The starting design was a 70-residue minibinder that lay with its third helix across the target, a DUF6894 family protein from an unclassified Bradyrhizobium. All structures and outcomes described here were computed, and no binding was measured.

Target sequence: MILGHSFSMPHYHFELANGHRIPDPRGLHCKDNDDAIAKAHQIAHAMAFEVGETPRCLVVVDDEGNDLCKVPIAPAP

Starting binder sequence: MSAIEKMYEEFEKELDKVAKETGKPPSEKDIDNIFKKLKNEYVKKTGLSADEVKAAFFAYYYLYRLAKAQ

Computed backbone of the complex, before any changes:
Amino acid sequence: MILGHSFSMPHYHFELANGHRIPDPRGLHCKDNDDAIAKAHQIAHAMAFEVGETPRCLVVVDDEGNDLCKVPIAPAP
Amino acid sequence: MSAIEKMYEEFEKELDKVAKETGKPPSEKDIDNIFKKLKNEYVKKTGLSADEVKAAFFAYYYLYRLAKAQ
């Protein structure tokens, strides 16, 4: 019986960067590195329409603290 | 708990409250309203600009939505 079988999906953090880093204490469980990077692109794309003038990136960080990817957040058109 | 962690904790409480009251995920309009409610306090406490607090809220909001969809 598999009572309480935990998801073993890796945990990733998504930090805003614009000269300094804003921590992401929540993070997100993703299937793998590629899934985390895809989700970062989704977040960056969606928030680009809502946020202002300062250039920013969303940085994907694995649970060992490695920066996997920096995804630019474009200024709103 | 850091000021940034406290900010996110309070923001998530507001997101959960909206979701409970409406039965639907919070909208971007709801994020704007929560931001206006919390910005003066957390600009002071975190040292972030208002623009940075707003960006942090929208990034966290999309994380929140993805987490709820799992």
């Amino acid at each position: 019986m598999i009572l309480g079988h935990s998801f073993s999906m890796p945990h990733y953090h998504f930090e805003l960067a614009n000269g300094h880093r804003i921590p992401d204490p929540r993070g997100l469980h993703c299937k793998d590195n590629d899934d985390a990077i895809a989700k970062a692109h989704q977040i960056a794309h969606a928030m680009a329409f809502e946020v202002g003038e300062t250039p920013r990136c969303l940085v994907v960080v694995d649970d060992e603290g490695n920066d996997l990817c920096k995804v630019p957040i474009a200024p709103a058109p | 708990m850091s000021a940034i962690e406290k900010m996110y904790e309070e923001f998530e409480k507001e997101l959960d409250k909206v979701a409970k009251e409406t039965g639907k995920p919070p909208s971007e309009k709801d994020i704007d309203n929560i931001f206006k409610k919390l910005k003066n306090e957390y600009v002071k406490k975190t040292g972030l600009s208002a623009d940075e607090v707003k960006a942090a809220f929208f990034a966290y909001y999309y994380l929140y939505r993805l987490a709820k969809a799992q």

Along that helix, binder F58, A59, Y62, L63 and L66 covered a largely hydrophobic surface that included target F14, L16, L28, I43 and M47, while binder E52 hydrogen-bonded to target H20. The binder's first helix rested against the target loop carrying P23, P25 and R26. Each mutant was made from, and compared with, the best binder so far, called the parent sequence.

The first mutant combined K to F at position 54, L to F at position 63 and Y to F at position 64, which rendered the binder far less potent in the prediction. Binder L63 had sat against target F14, L28 and I43, while the other two residues only grazed the target. The mutant could not be placed reliably, so there were no new contacts to explain the loss.

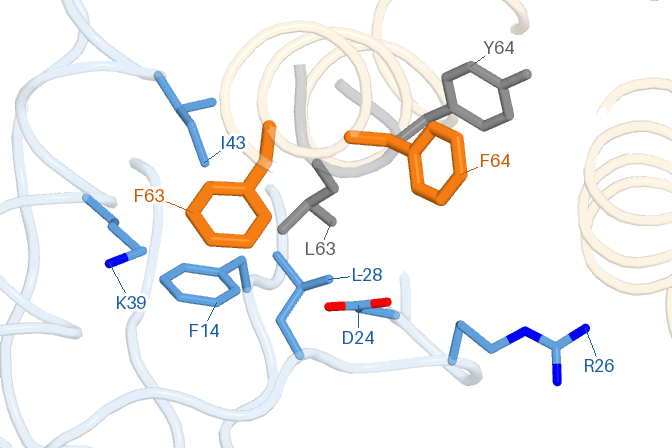
L to F at position 63 and Y to F at position 64, with old side chains gray, new ones orange, and target residues including F14, R26 and L28 blue. Throughout, dashed lines are the polar contacts of just the one model drawn; the discussion ignores those that don't recur across predictions.

There was reason to expect that Y to I at position 8, D to R at position 51 and A to F at position 59 made binding much weaker. Binder F59 reached beyond the alanine's partners, target L16 and M47, to F14, E15, I43 and L58, but packing on target E50 and R56 was lost elsewhere. The bulky ring may have shifted the helix, though its effect was not isolated.

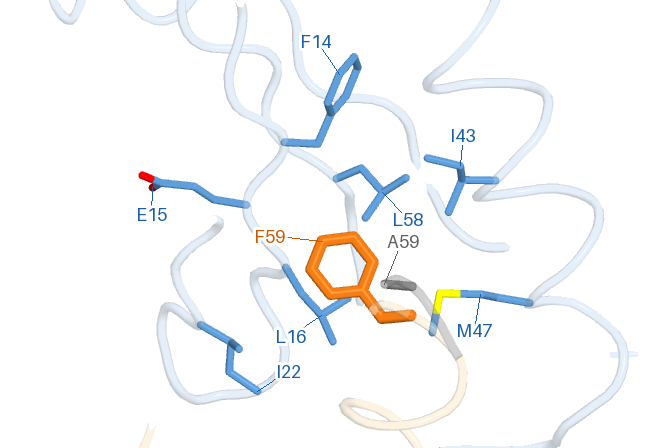
A to F at position 59, with target F14, L16, I43 and M47.

With Y to K at position 8, L to P at position 66 and Q to Y at position 70, recognition of the target was predicted to deteriorate sharply. Binder L66 had touched target L28, K39 and I43, and binder Q70 had hydrogen-bonded to the backbone of target H29. No dependable arrangement emerged for the mutant. Proline may have disrupted the third helix.

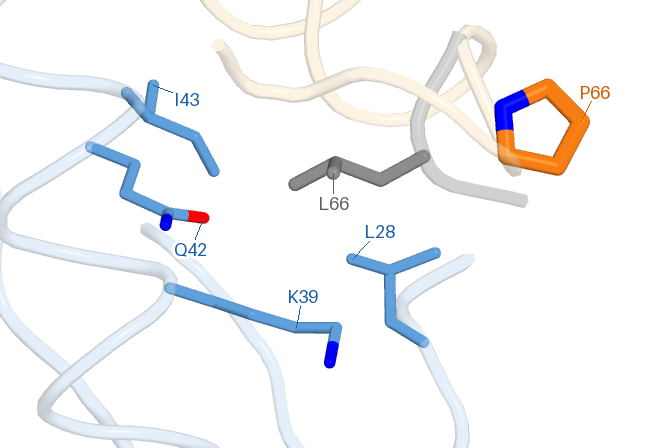
L to P at position 66, with target L28, K39, Q42 and I43.

The mutant with E to Y at position 52 had a much looser modelled grip. The tyrosine lay against target L16 and I22 and bonded to the backbone of H20, while binder I4 left target P23. The added hydrophobic contact did not compensate, suggesting that the negative charge had been useful.

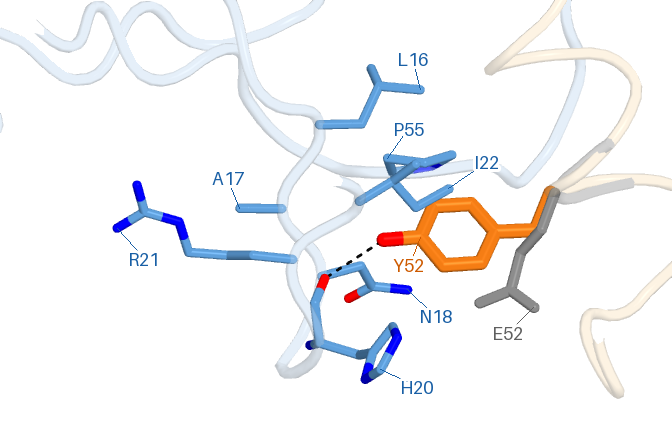
E to Y at position 52, with target L16, H20 and I22.

Substituting E to D at position 52 rendered the binder more potent in the prediction. The aspartate kept a hydrogen bond to target H20, added one to N18, touched I22 and formed a salt bridge with R56. Binder Y8 also gained a bond to the backbone of target P23. The shorter side chain apparently placed the same charge better among these polar partners. This mutant became the parent sequence.

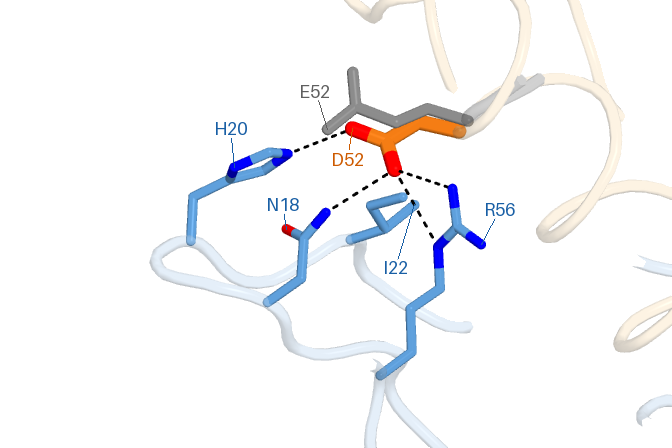
E to D at position 52, with target N18, H20, I22 and R56.

A to N at position 59, L to I at position 63 and Y to W at position 64 together gave reason to expect stronger binding. Binder N59 stayed against target L16 and M47 and added a hydrogen bond to the F14 backbone, plausibly satisfying a polar group in greasy surroundings. Binder I63 kept target F14 but traded L28 and I43 for D24, R26 and G27, and binder W64 settled against target R26. The contributions could not be separated, and all three substitutions were carried forward.

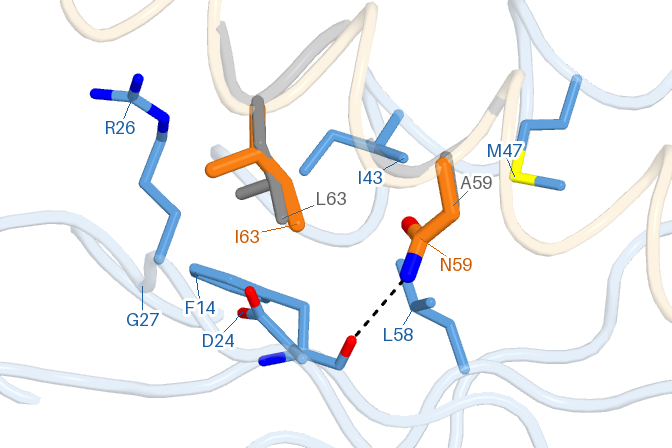
L to I at position 63 and A to N at position 59, with target F14, D24, R26 and M47.

With Y to L at position 8, L to P at position 48 and N to S at position 59, predicted recognition deteriorated greatly. Binder S59 retained target M47 but lost L16 and the bond to F14, probably for lack of reach. Binder L8 had no hydroxyl to offer target P23, and binder P48 only brushed target I22. Binder D52 also lost target H20 and I22.

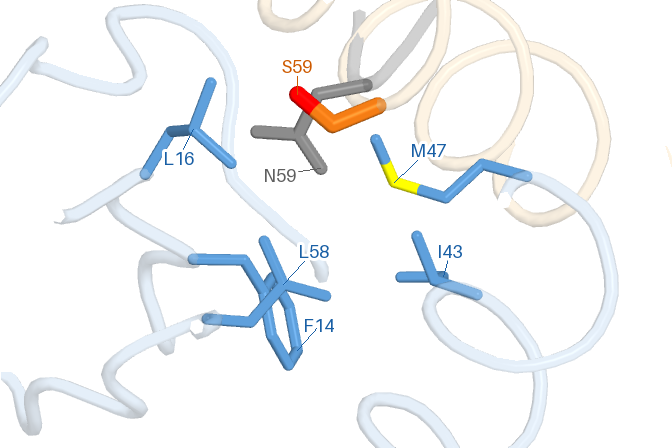
N to S at position 59, with target F14, L16 and M47.

The mutant carrying F to Y at position 35, Y to F at position 60 and Y to F at position 62 had a computed grip about as tight as before. Position 35 made no lasting target contact either way. Binder F60 kept target P25 but lost R26, while binder F62 added target E50. These changes were either minor or offsetting, and the parent sequence was retained.

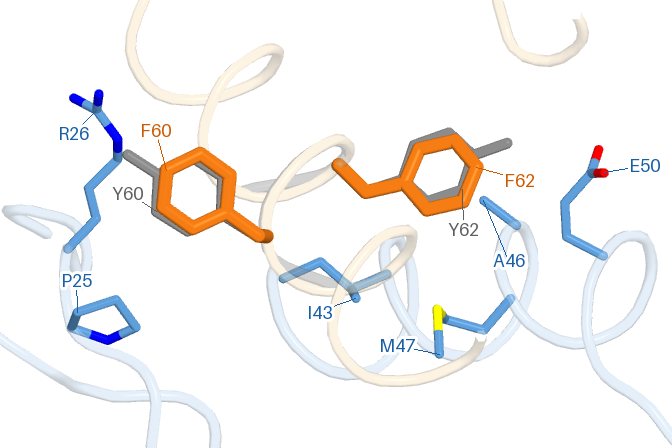
Y to F at positions 60 and 62, with target P25, R26, M47 and E50.

L to I at position 48, L to H at position 66 and A to L at position 67 were predicted to render the binder far less potent. Binder I48 drew away from target I22, binder H66 exchanged target K39 for Q42, and binder L67 reached target R26. A polar histidine may have suited target L28 and I43 poorly, although the thinner packing at position 48 could also have mattered.

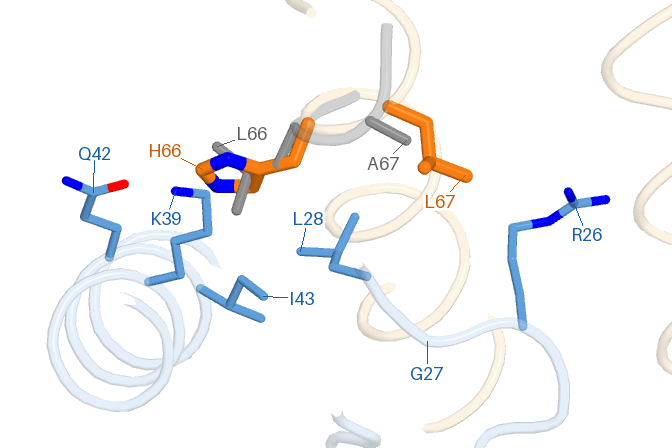
L to H at position 66 and A to L at position 67, with target R26, L28, Q42 and I43.

There was reason to expect much weaker binding from A to M at position 56, Y to L at position 62 and L to R at position 66. Binder M56 pressed against target I22, perhaps displacing binder D52, which lost target I22 and H20. Binder L62 kept the tyrosine's partners with a smaller surface. Binder R66 lost target K39, possibly through repulsion between positive charges.

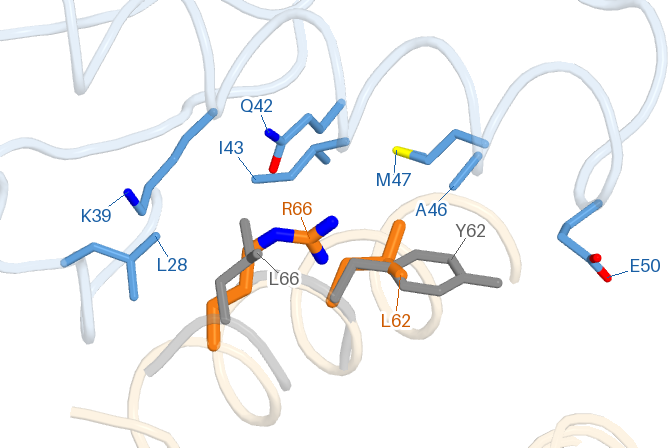
Y to L at position 62 and L to R at position 66, with target L28, K39, I43 and M47.

With Y to F at position 62 alone, recognition was predicted to continue essentially unaltered. The ring still covered target I43, A46 and M47 and now met E50, so the hydroxyl seemed dispensable. The parent sequence did not change.

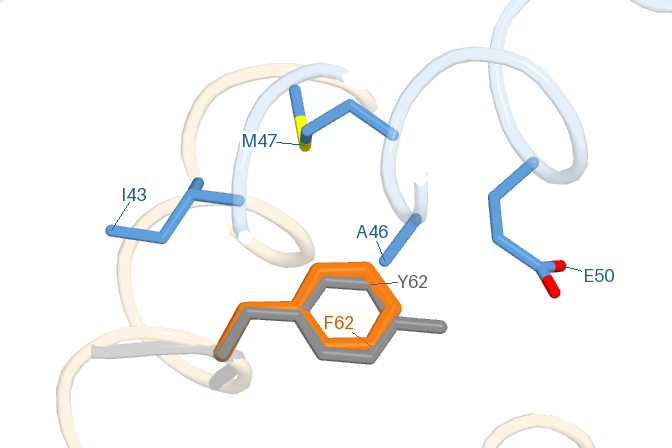
Y to F at position 62, with target I43, A46, M47 and E50.

The mutant with Y to F at position 8, K to L at position 54 and A to Q at position 56 had a far looser predicted grip. Binder F8 lost the tyrosine's hold on target P23 and P25, binder L54 made no stable contact, and binder Q56 leaned on target I22. The salt bridge from binder E12 to target R26 disappeared, as did the contact between binder E28 and target E50, suggesting that the binder had shifted.

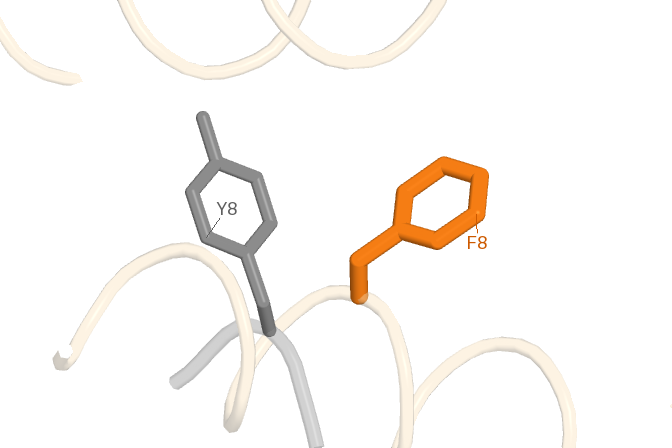
Y to F at position 8, with the old binder laid onto the new pose and no target residue close enough to draw.

Y to S at position 8, I to V at position 31 and Y to F at position 62 rendered the binder more potent, as modelled. Binder S8 kept target P25 but lost the bond to P23, while binder I4 and E5 closed onto target P25. Position 31 still had no steady target contact, and binder F62 again added target E50. Since F62 alone had been neutral, the smaller residues may have helped the helices settle, but the contacts did not establish a cause. This mutant became the parent sequence.

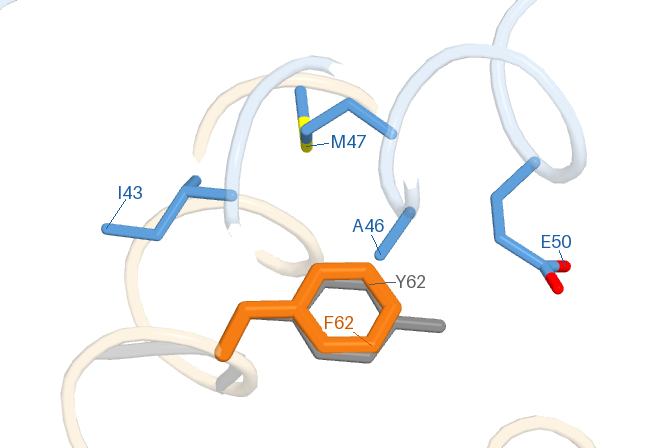
Y to F at position 62 in the combined mutant, with target I43, A46, M47 and E50.

I to V at position 4 was expected to make binding neither appreciably stronger nor weaker. The shorter valine kept target P23 and lost P25, a contact that apparently mattered little by itself. The substitution was not kept.

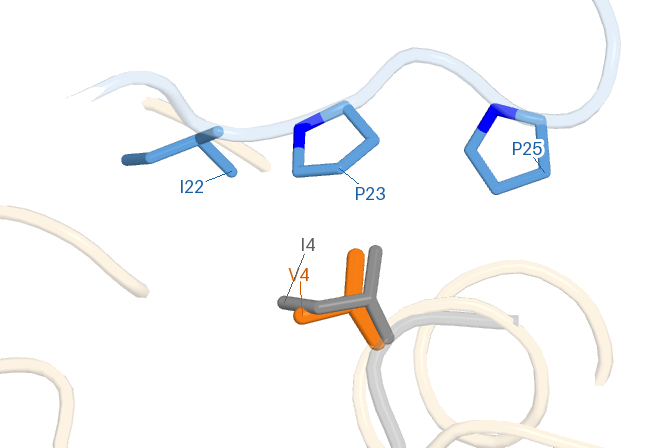
I to V at position 4, with target I22, P23 and P25.

With S to Y at position 8, E to Y at position 28 and I to F at position 63, recognition was predicted to deteriorate. Binder Y8 regained its bond to target P23, and binder Y28 removed a negative charge beside target E50. Binder F63 kept target F14 but turned from D24 and R26 toward L28, I43 and L58. Meanwhile binder E12 lost its salt bridge to target R26, and binder Y60 its bond to target P23. Rearrangement along this target loop may have outweighed any relief of repulsion.

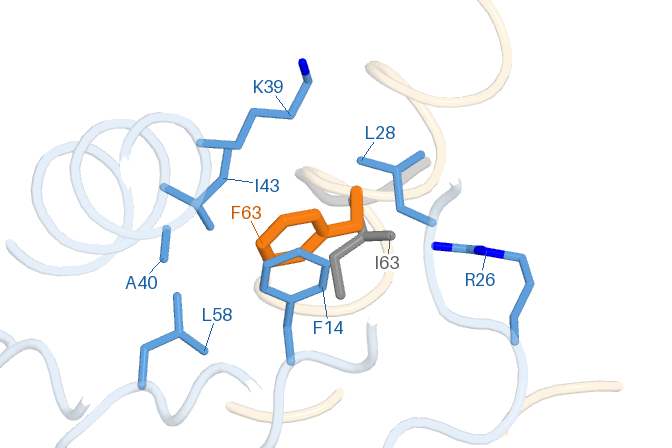
I to F at position 63, with target F14, R26, L28 and I43.

The mutant with S to T at position 8 had a modelled grip scarcely tighter or looser than before. Both small residues rested on target P25, and the extra methyl group found no new partner. Serine was retained.

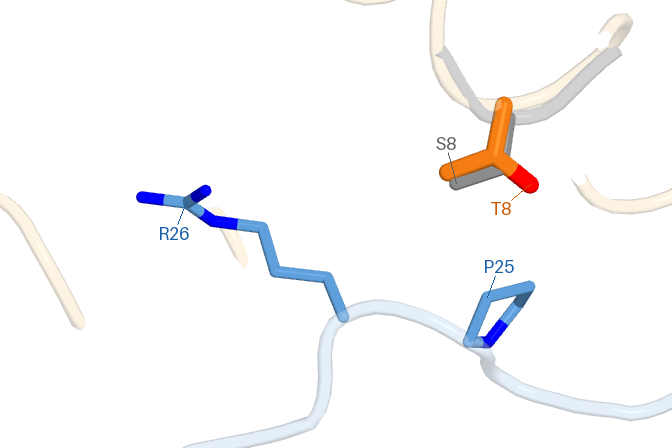
S to T at position 8, with target P25 and R26.

The best design overall carried S8, V31, D52, N59, F62, I63 and W64 in place of the starting residues. Its interface was modelled with confidence, and its predicted binding was far better than that of the starting design.

Final binder sequence: MSAIEKMSEEFEKELDKVAKETGKPPSEKDVDNIFKKLKNEYVKKTGLSADDVKAAFFNYYFIWRLAKAQ

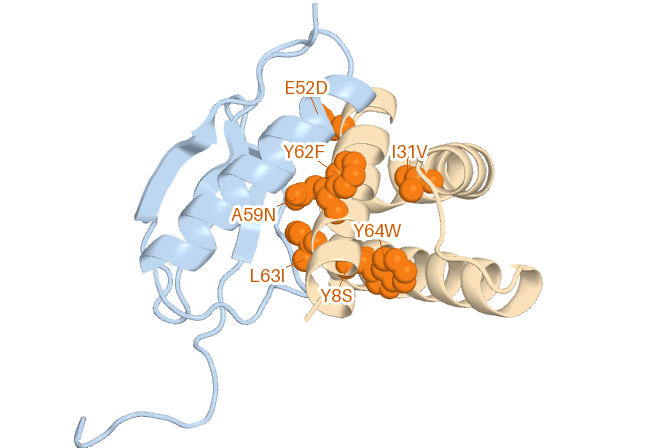
The final complex, with the target pale blue, the binder pale orange and side chains that differ from the start as orange spheres.

The predictions favored a third helix that paired well-placed polar groups with hydrophobic cover. The clearest preference was aspartate at binder position 52, facing target H20 and R56. Asparagine at 59, bonded to the target F14 backbone, and isoleucine at 63, against target F14, D24 and R26, were favored as a group with tryptophan at 64. Position 62 accepted tyrosine or phenylalanine over target I43, A46 and M47, and leucine remained the preferred residue at 48 and 66. On the first helix, serine or threonine at 8 suited target P25 in the final background, where binder E12 paired with target R26.

The predictions disfavored tyrosine at binder position 52. Other substitutions to avoid were seen only in combinations, so the evidence was less direct: phenylalanine at 59 or 63, serine at 59, longer side chains at 56, and proline, histidine or arginine at 66. Extra contact from a bulkier residue often failed to improve predicted binding when existing contacts were lost alongside it.